Our target is the cobalamin biosynthesis protein CobW, with this sequence: MTTWNLSETRNHLLICNGSSCLKRHGEEVTLAIREEITKRRADKLIHTTRTRCNGRCADACIVIVYPEGLWYQGVTPELGRTLVRKLLSGEQLEDNLLYSFDRHFQATGISSAGTEKC

We start from an 85-residue minibinder: SSHGNLDGLLPDADFTEEQVREIMQDARSVMENARRTGMFRYARDVLSVILRQFEEMLREMRPESQLARDVRRLMREMRRFMRNN

In silico complex, binder last:
């Protein structure tokens, strides 16, 4: 058994744990996000993956939210916790948004996708 | 104590074998879930990021290590998945 069951996942977060600028802070951000997800009993809804940074070390820490493709910069442990809460409430975190794709798929976003899961 | 991380990685690597294998597990999970749910756009986007990370990480692995072989095998699977879906 080497795979996660993602059938109920609504969001997948890629959390940058890149090299020189992020080792300690990236771990703290990762832990804060994962703790908040568990605290909110949302482990089935929000999955996280540690990645290396995509060359944005100056904007650290970077978190990418899928399926929307939203890139957040300067994520701290507390901002990470807020991101989790916003995702679960169907709201978009507006602070620190580095890239935003205006995709029409977002019109039926997390609130529509999550209403039947629970 | 010296069972995995140092054998598969070059001295300057700033990641561990455990971290690599965790990402590998996530990549496999994304592919399997996409086959079951049909969410291929999301899967391709996530896998393309992970694939680039693996390409970078391979430069810090001992080329003939089991870790490097496992990563390359998974990368071939990921590329096939992305071509076919």
């Amino acid at each position: 058994m080497t795979t996660w069951n993602l059938s109920e996942t609504r969001n997948h977060l890629l959390i940058c744990n890149g090299s020189s600028c992020l080792k300690r802070h990236g771990e703290e951000v990762t832990l804060a996000i994962r703790e908040e997800i568990t605290k909110r009993r949302a482990d089935k809804l929000i999955h996280t993956t540690r990645t290396r940074c995509n060359g944005r070390c100056a904007d650290a820490c970077i978190v990418i939210v899928y399926p929307e493709g939203l890139w957040y910069q300067g994520v701290t442990p507390e901002l990470g916790r807020t991101l989790v809460r916003k995702l679960l409430s169907g709201e978009q975190l507006e602070d620190n948004l580095l890239y935003s794709f205006d995709r029409h798929f977002q019109a039926t976003g997390i609130s529509s996708a999550g209403t039947e899961k629970c | 104590s010296s069972h995995g991380n140092l054998d598969g990685l070059l001295p300057d690597a700033d990641f561990t074998e455990e971290q690599v294998r965790e990402i590998m597990q996530d990549a496999r999970s994304v592919m399997e879930n996409a086959r079951r749910t049909g969410m291929f756009r999301y899967a391709r986007d996530v896998l393309s990021v992970i694939l680039r990370q693996f390409e970078e990480m391979l430069r810090e692995m001992r080329p003939e290590s089991q870790l490097a072989r496992d990563v390359r095998r998974l990368m071939r699977e990921m590329r096939r998945f992305m071509r076919n879906n």

The site on CobW combines an N-terminal loop, including W4 and L6, with strands carrying H12, L14, H47, T49 and Y66, and a further loop bearing R52. The binder lays two helices across this surface. Every structure and binding outcome here comes from prediction, and none has been measured. In each round we mutate the best design so far, our baseline, and compare the variant with it.

We begin on helix 1. If Q25→Y and S29→W are introduced together, the predicted verdict for binding is essentially no change. The tyrosine only grazes the target, where glutamine rested against CobW's T2 and W4. The tryptophan gives up serine's hydrogen bond to the target's W4 backbone but reaches T9, H12 and H47, while the binder's D26 and E32 also lose hydrogen bonds. New packing may offset the lost polar contacts, and we keep the baseline.

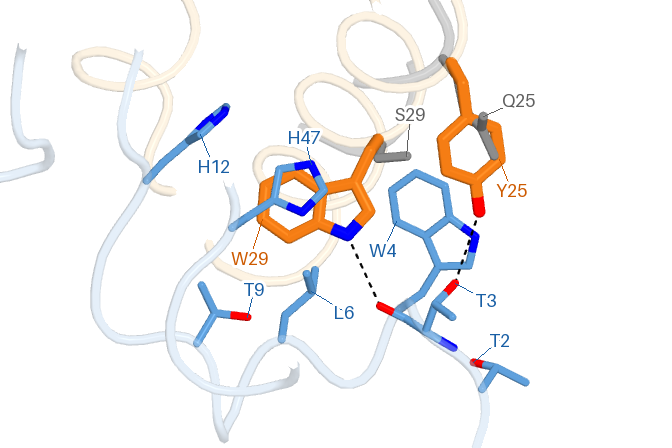
Q25→Y and S29→W near target W4, L6 and H12, with old side chains gray, new ones orange and target residues blue. These views use one predicted model apiece and draw its polar contacts as dashes; the text counts only contacts that most of the models share.

If V49→A is tested on helix 2, it should come out about level with the baseline. Valine sits against CobW's L14, whereas alanine merely brushes L14 and Y66. That bit of hydrophobic packing seems to contribute little, and valine stays.

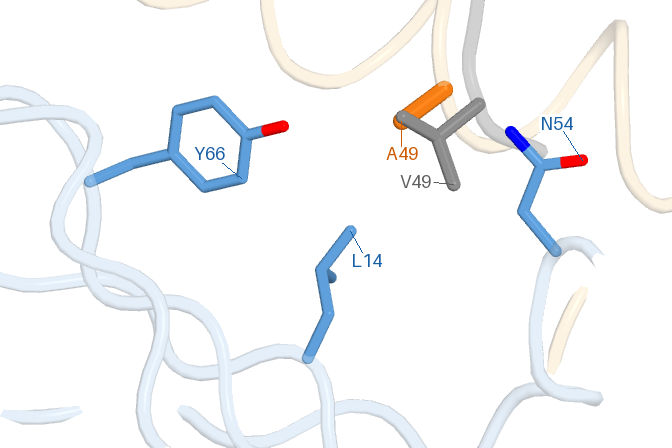
V49→A beside target L14, N54 and Y66.

With V30→L in place on helix 1, the binder is predicted to outperform the baseline. Valine hardly reaches the target's L6 and H12, but leucine, a carbon longer, settles against both, probably filling a gap between loop and strand. The binder's Q25 also gains a hydrogen bond to the target's T2 backbone. We carry L30 forward.

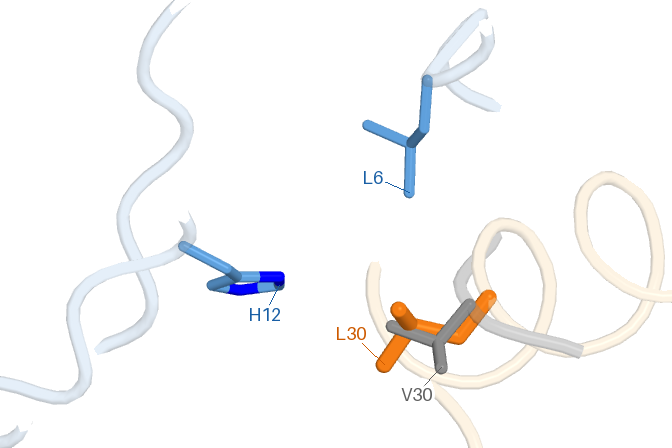
V30→L beside target L6 and H12.

The binder bearing E22→H is predicted to underperform the baseline by a wide margin. This helix 1 glutamate forms salt bridges with CobW's R34 and R50. Histidine offers those arginines no negative charge, which may be why the variant has no reliably modelled binding position. We keep E22.

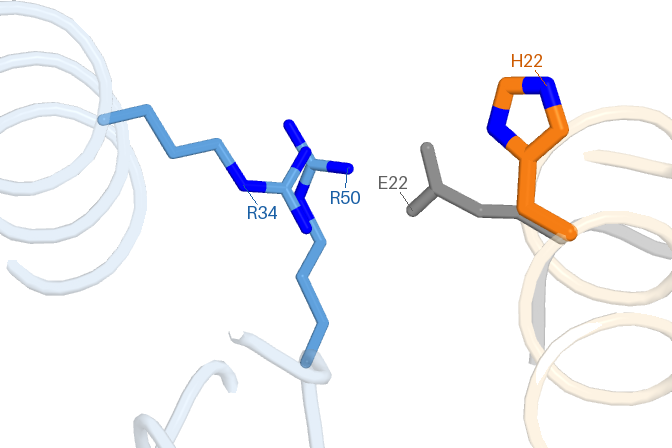
E22→H near target R34 and R50, with the variant laid onto the earlier design's pose.

Next the binder is altered by N33→M, and its predicted grip loosens. Asparagine, farther along helix 1, hydrogen-bonds to the backbone of the target's W4 and L6. Methionine still leans on L6 but has no amide to make those bonds, and the binder's Q25 loses its hold on the same loop. Exposed backbone appears to want a polar partner here, so N33 stays.

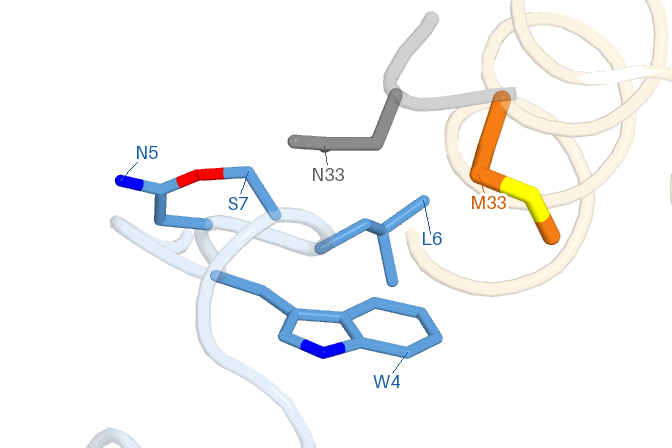
N33→M alongside target W4, N5, L6 and S7.

If Q25→M is introduced, the expected verdict is no real change. Methionine preserves the packing against CobW's T2 and W4 while dropping the hydrogen bond to the T2 backbone. That bond, near the very end of the target chain, looks dispensable. The baseline stands.

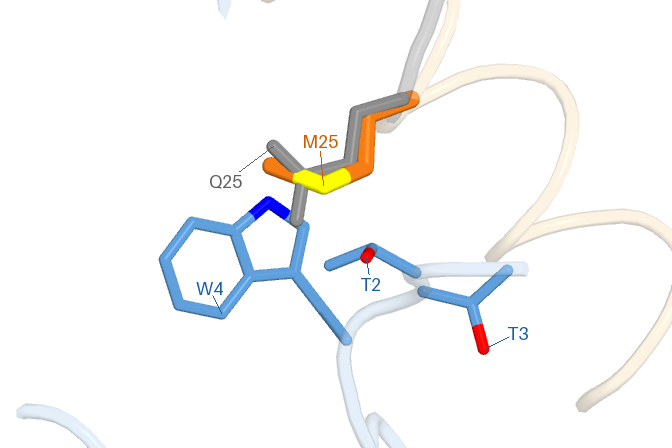
Q25→M beside target T2, T3 and W4.

If V49→R is tested, it should come out far behind the baseline. Valine's contact is with the target's hydrophobic L14, and with arginine no convincing complex emerges. Since alanine is tolerated, the likely trouble is forcing a long, charged side chain into a nonpolar spot. We leave this mutation behind.

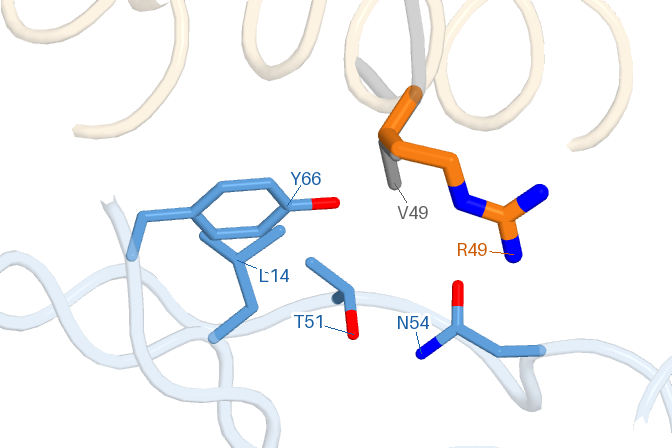
V49→R near target L14, T51 and Y66, with the variant laid onto the earlier design's pose.

With M39→R in place, the binder is expected to outperform the baseline. In the loop between the two helices, methionine has no consistent contact with CobW. Arginine reaches over and hydrogen-bonds to the backbone of the target's T9, plausibly adding a tether to the N-terminal loop. R39 joins the baseline.

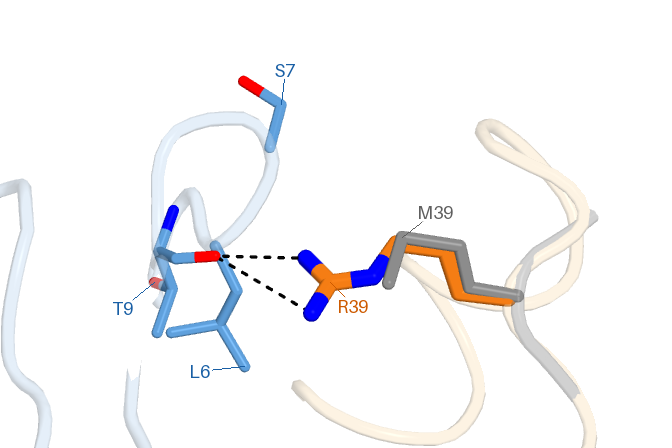
M39→R near target L6, S7 and T9.

The binder bearing E22→Y falls far short of the baseline in the prediction. The salt bridges to CobW's R34 and R50 disappear, and the binder docks differently, with tyrosine against the target's K39 and R40. As with histidine, the missing negative charge is a likely cause, suggesting that glutamate helps set the binder's orientation. We retain it.

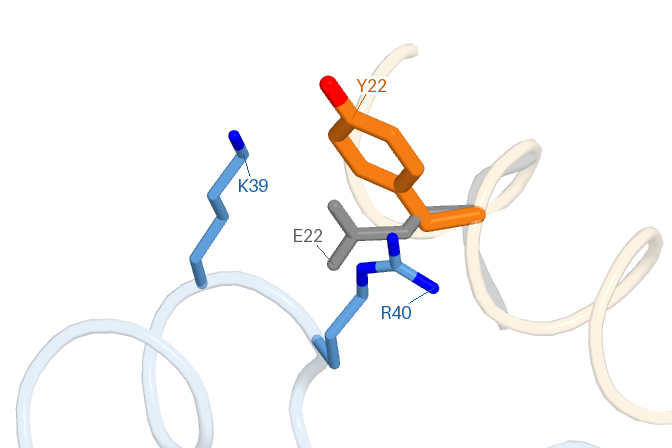
E22→Y beside target K39 and R40, with the old binder laid onto the new pose.

Now the binder is altered by L30→V, and its modelled grip loosens. Back at valine, the side chain again only skims the target's L6 and H12, and the binder's E22 loses its salt bridge to CobW's R50. Leucine's extra reach seems to matter with R39 present too, so L30 remains.

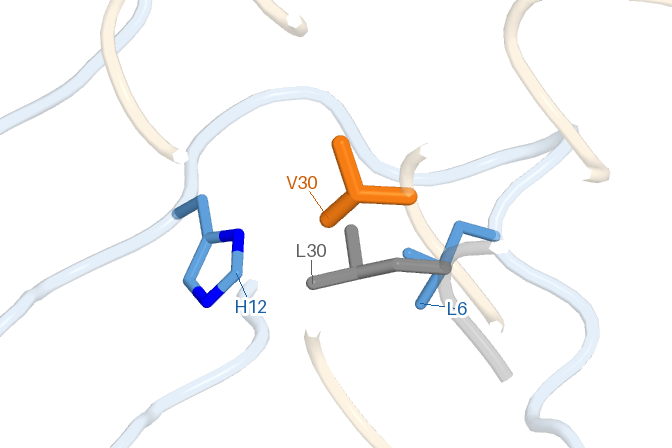
L30→V beside target L6 and H12.

If R28→M and Q53→N are introduced together, the predicted verdict is improvement. On helix 1, methionine keeps arginine's contact with the target's M1 and adds T3. On helix 2, the shorter asparagine does what glutamine did, lying against CobW's T51 and R52 and hydrogen-bonding to the R52 backbone. Elsewhere, the binder's R39 gains a bond to the target's L6 backbone and its E56 meets target R52, though its D26 stops packing against target H47. We cannot credit either mutation alone, and both go forward.

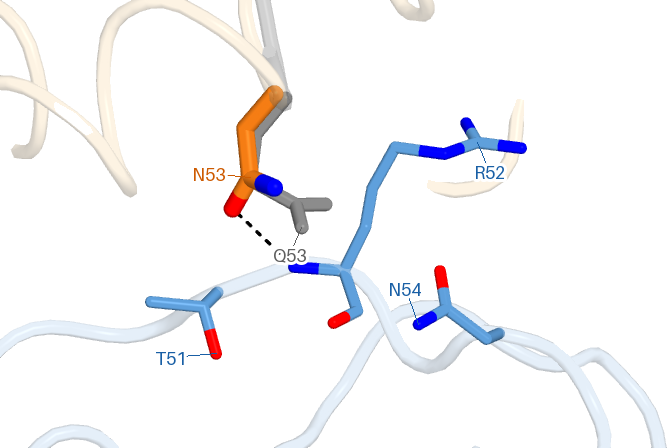
Q53→N beside target T51, R52 and N54.

If N33→H is tested, it should come out behind the baseline. Asparagine now bonds to the backbone of CobW's W4, L6 and S7. Histidine touches L6 and S7 without those bonds, and the binder's R39 loses its backbone bonds as well. Taken with the methionine variant, this suggests that polarity is not enough, and that the small amide's geometry matters. We keep N33.

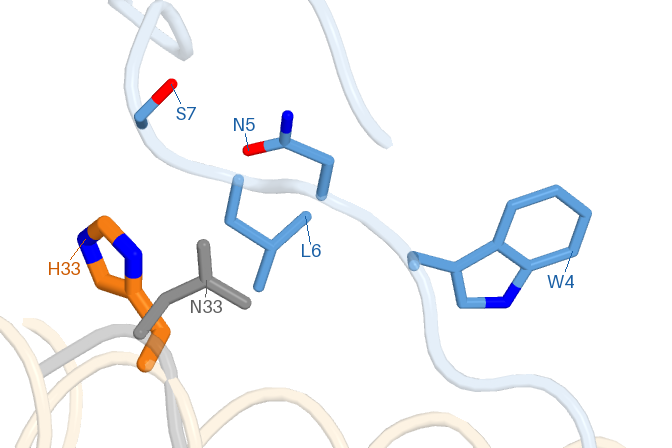
N33→H alongside target W4, N5, L6 and S7.

With N53→W in place, the binder is predicted to underperform the baseline severely. Tryptophan lies against the target's L14 and T51, abandoning R52 and its backbone hydrogen bond. Even the salt bridge from the binder's E22 to CobW's R34 goes, so the bulky ring may disturb how the whole binder sits. Asparagine stays.

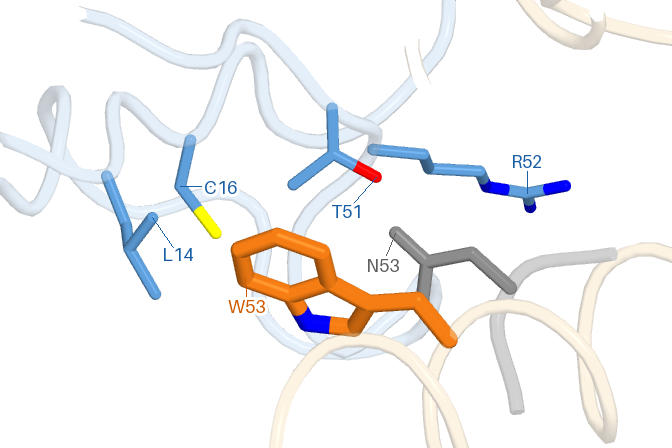
N53→W among target L14, C16, T51 and R52.

The binder bearing D26→S is expected to underperform the baseline. From helix 1, aspartate hydrogen-bonds to CobW's W4, H47 and T49, linking the N-terminal loop to a strand. Serine keeps the strand bonds but loses the one to W4, and the binder's R39 lets go of the target's L6 backbone. Serine is perhaps too short to span the gap, and we keep D26.

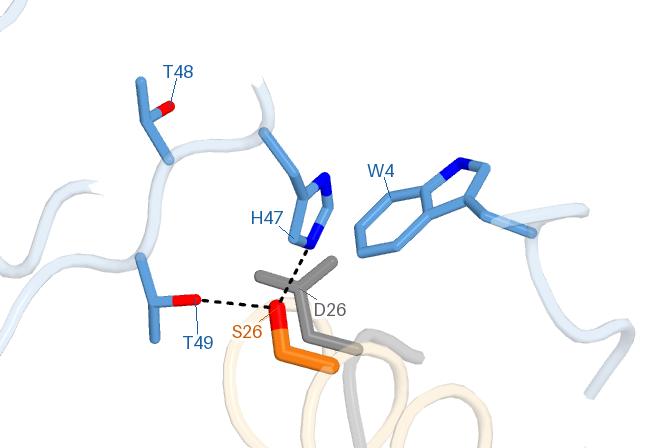
D26→S near target W4, H47 and T49.

The binder is next altered by E56→W on helix 2, and its predicted grip stays much as it was. Tryptophan forfeits glutamate's salt bridge to CobW's R52 but still lies against that arginine. An aromatic face can suit a positive charge, which may compensate, or the bridge may simply matter little. The baseline is unchanged.

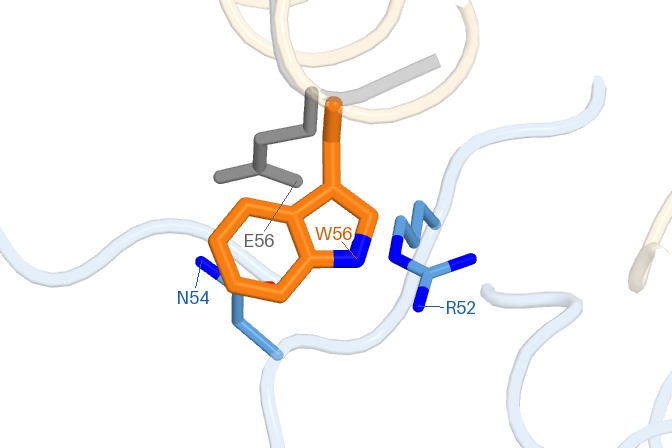
E56→W beside target R52 and N54.

If D14→I and D26→V are introduced together, the predicted verdict is severe impairment. In a binder loop, D14 has a salt bridge to CobW's R52 and a backbone hydrogen bond with its K23, whereas isoleucine only rests against R52. At position 26, valine touches the target's H47 but loses the hydrogen bonds to W4, H47 and T49. Both mutations put hydrocarbon against polar partners, a plausible cost that we cannot divide between them. Neither is kept.

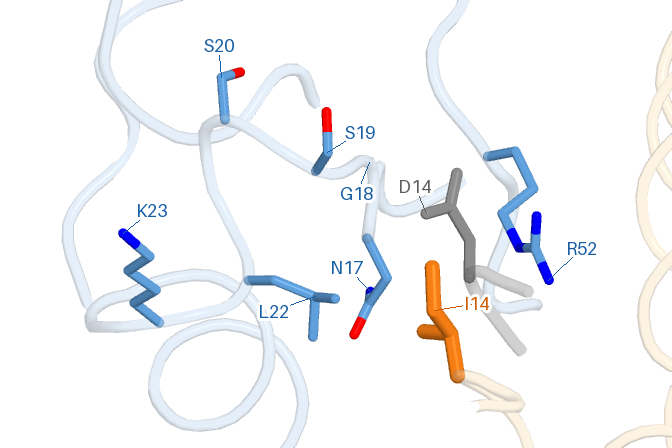
D14→I near target N17, S19, K23 and R52.

The best design of the series carries R28→M, V30→L, M39→R and Q53→N, and it is predicted to bind far better than the start, with a confidently modelled interface. Here is its sequence: SSHGNLDGLLPDADFTEEQVREIMQDAMSLMENARRTGRFRYARDVLSVILRNFEEMLREMRPESQLARDVRRLMREMRRFMRNN

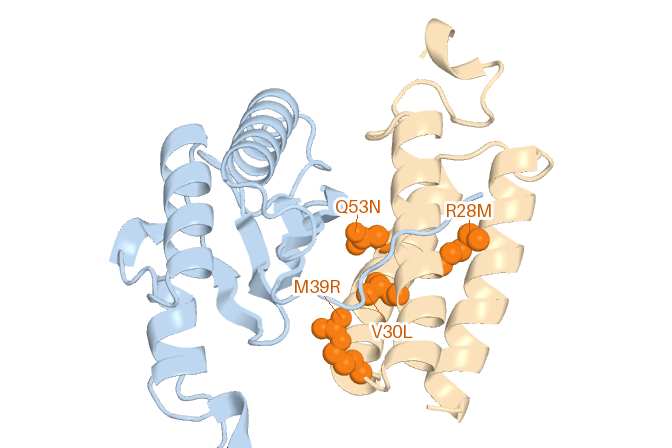
The whole final complex, with the target pale blue, the binder pale orange and side chains that differ from the start as orange spheres.

So what does CobW want from a binder? On helix 1, the predictions favor glutamate at 22 facing the target's R34 and R50, aspartate at 26 linking its W4, H47 and T49, and leucine at 30 against its L6 and H12. They also favor hydrogen bonds to the target's loop backbone, from asparagine at binder positions 33 and 53 and arginine at 39. Methionine at 28 has support only in combination with Q53→N.

Binder positions 25 and 56 appear more forgiving, and 49 accepts a small nonpolar side chain, either valine or alanine. The predictions argue against removing the negative charge at 22, shortening 26 or 30, replacing the amide at 33, making 14 and 26 hydrophobic together, and placing arginine at 49 or a bulky ring at 53.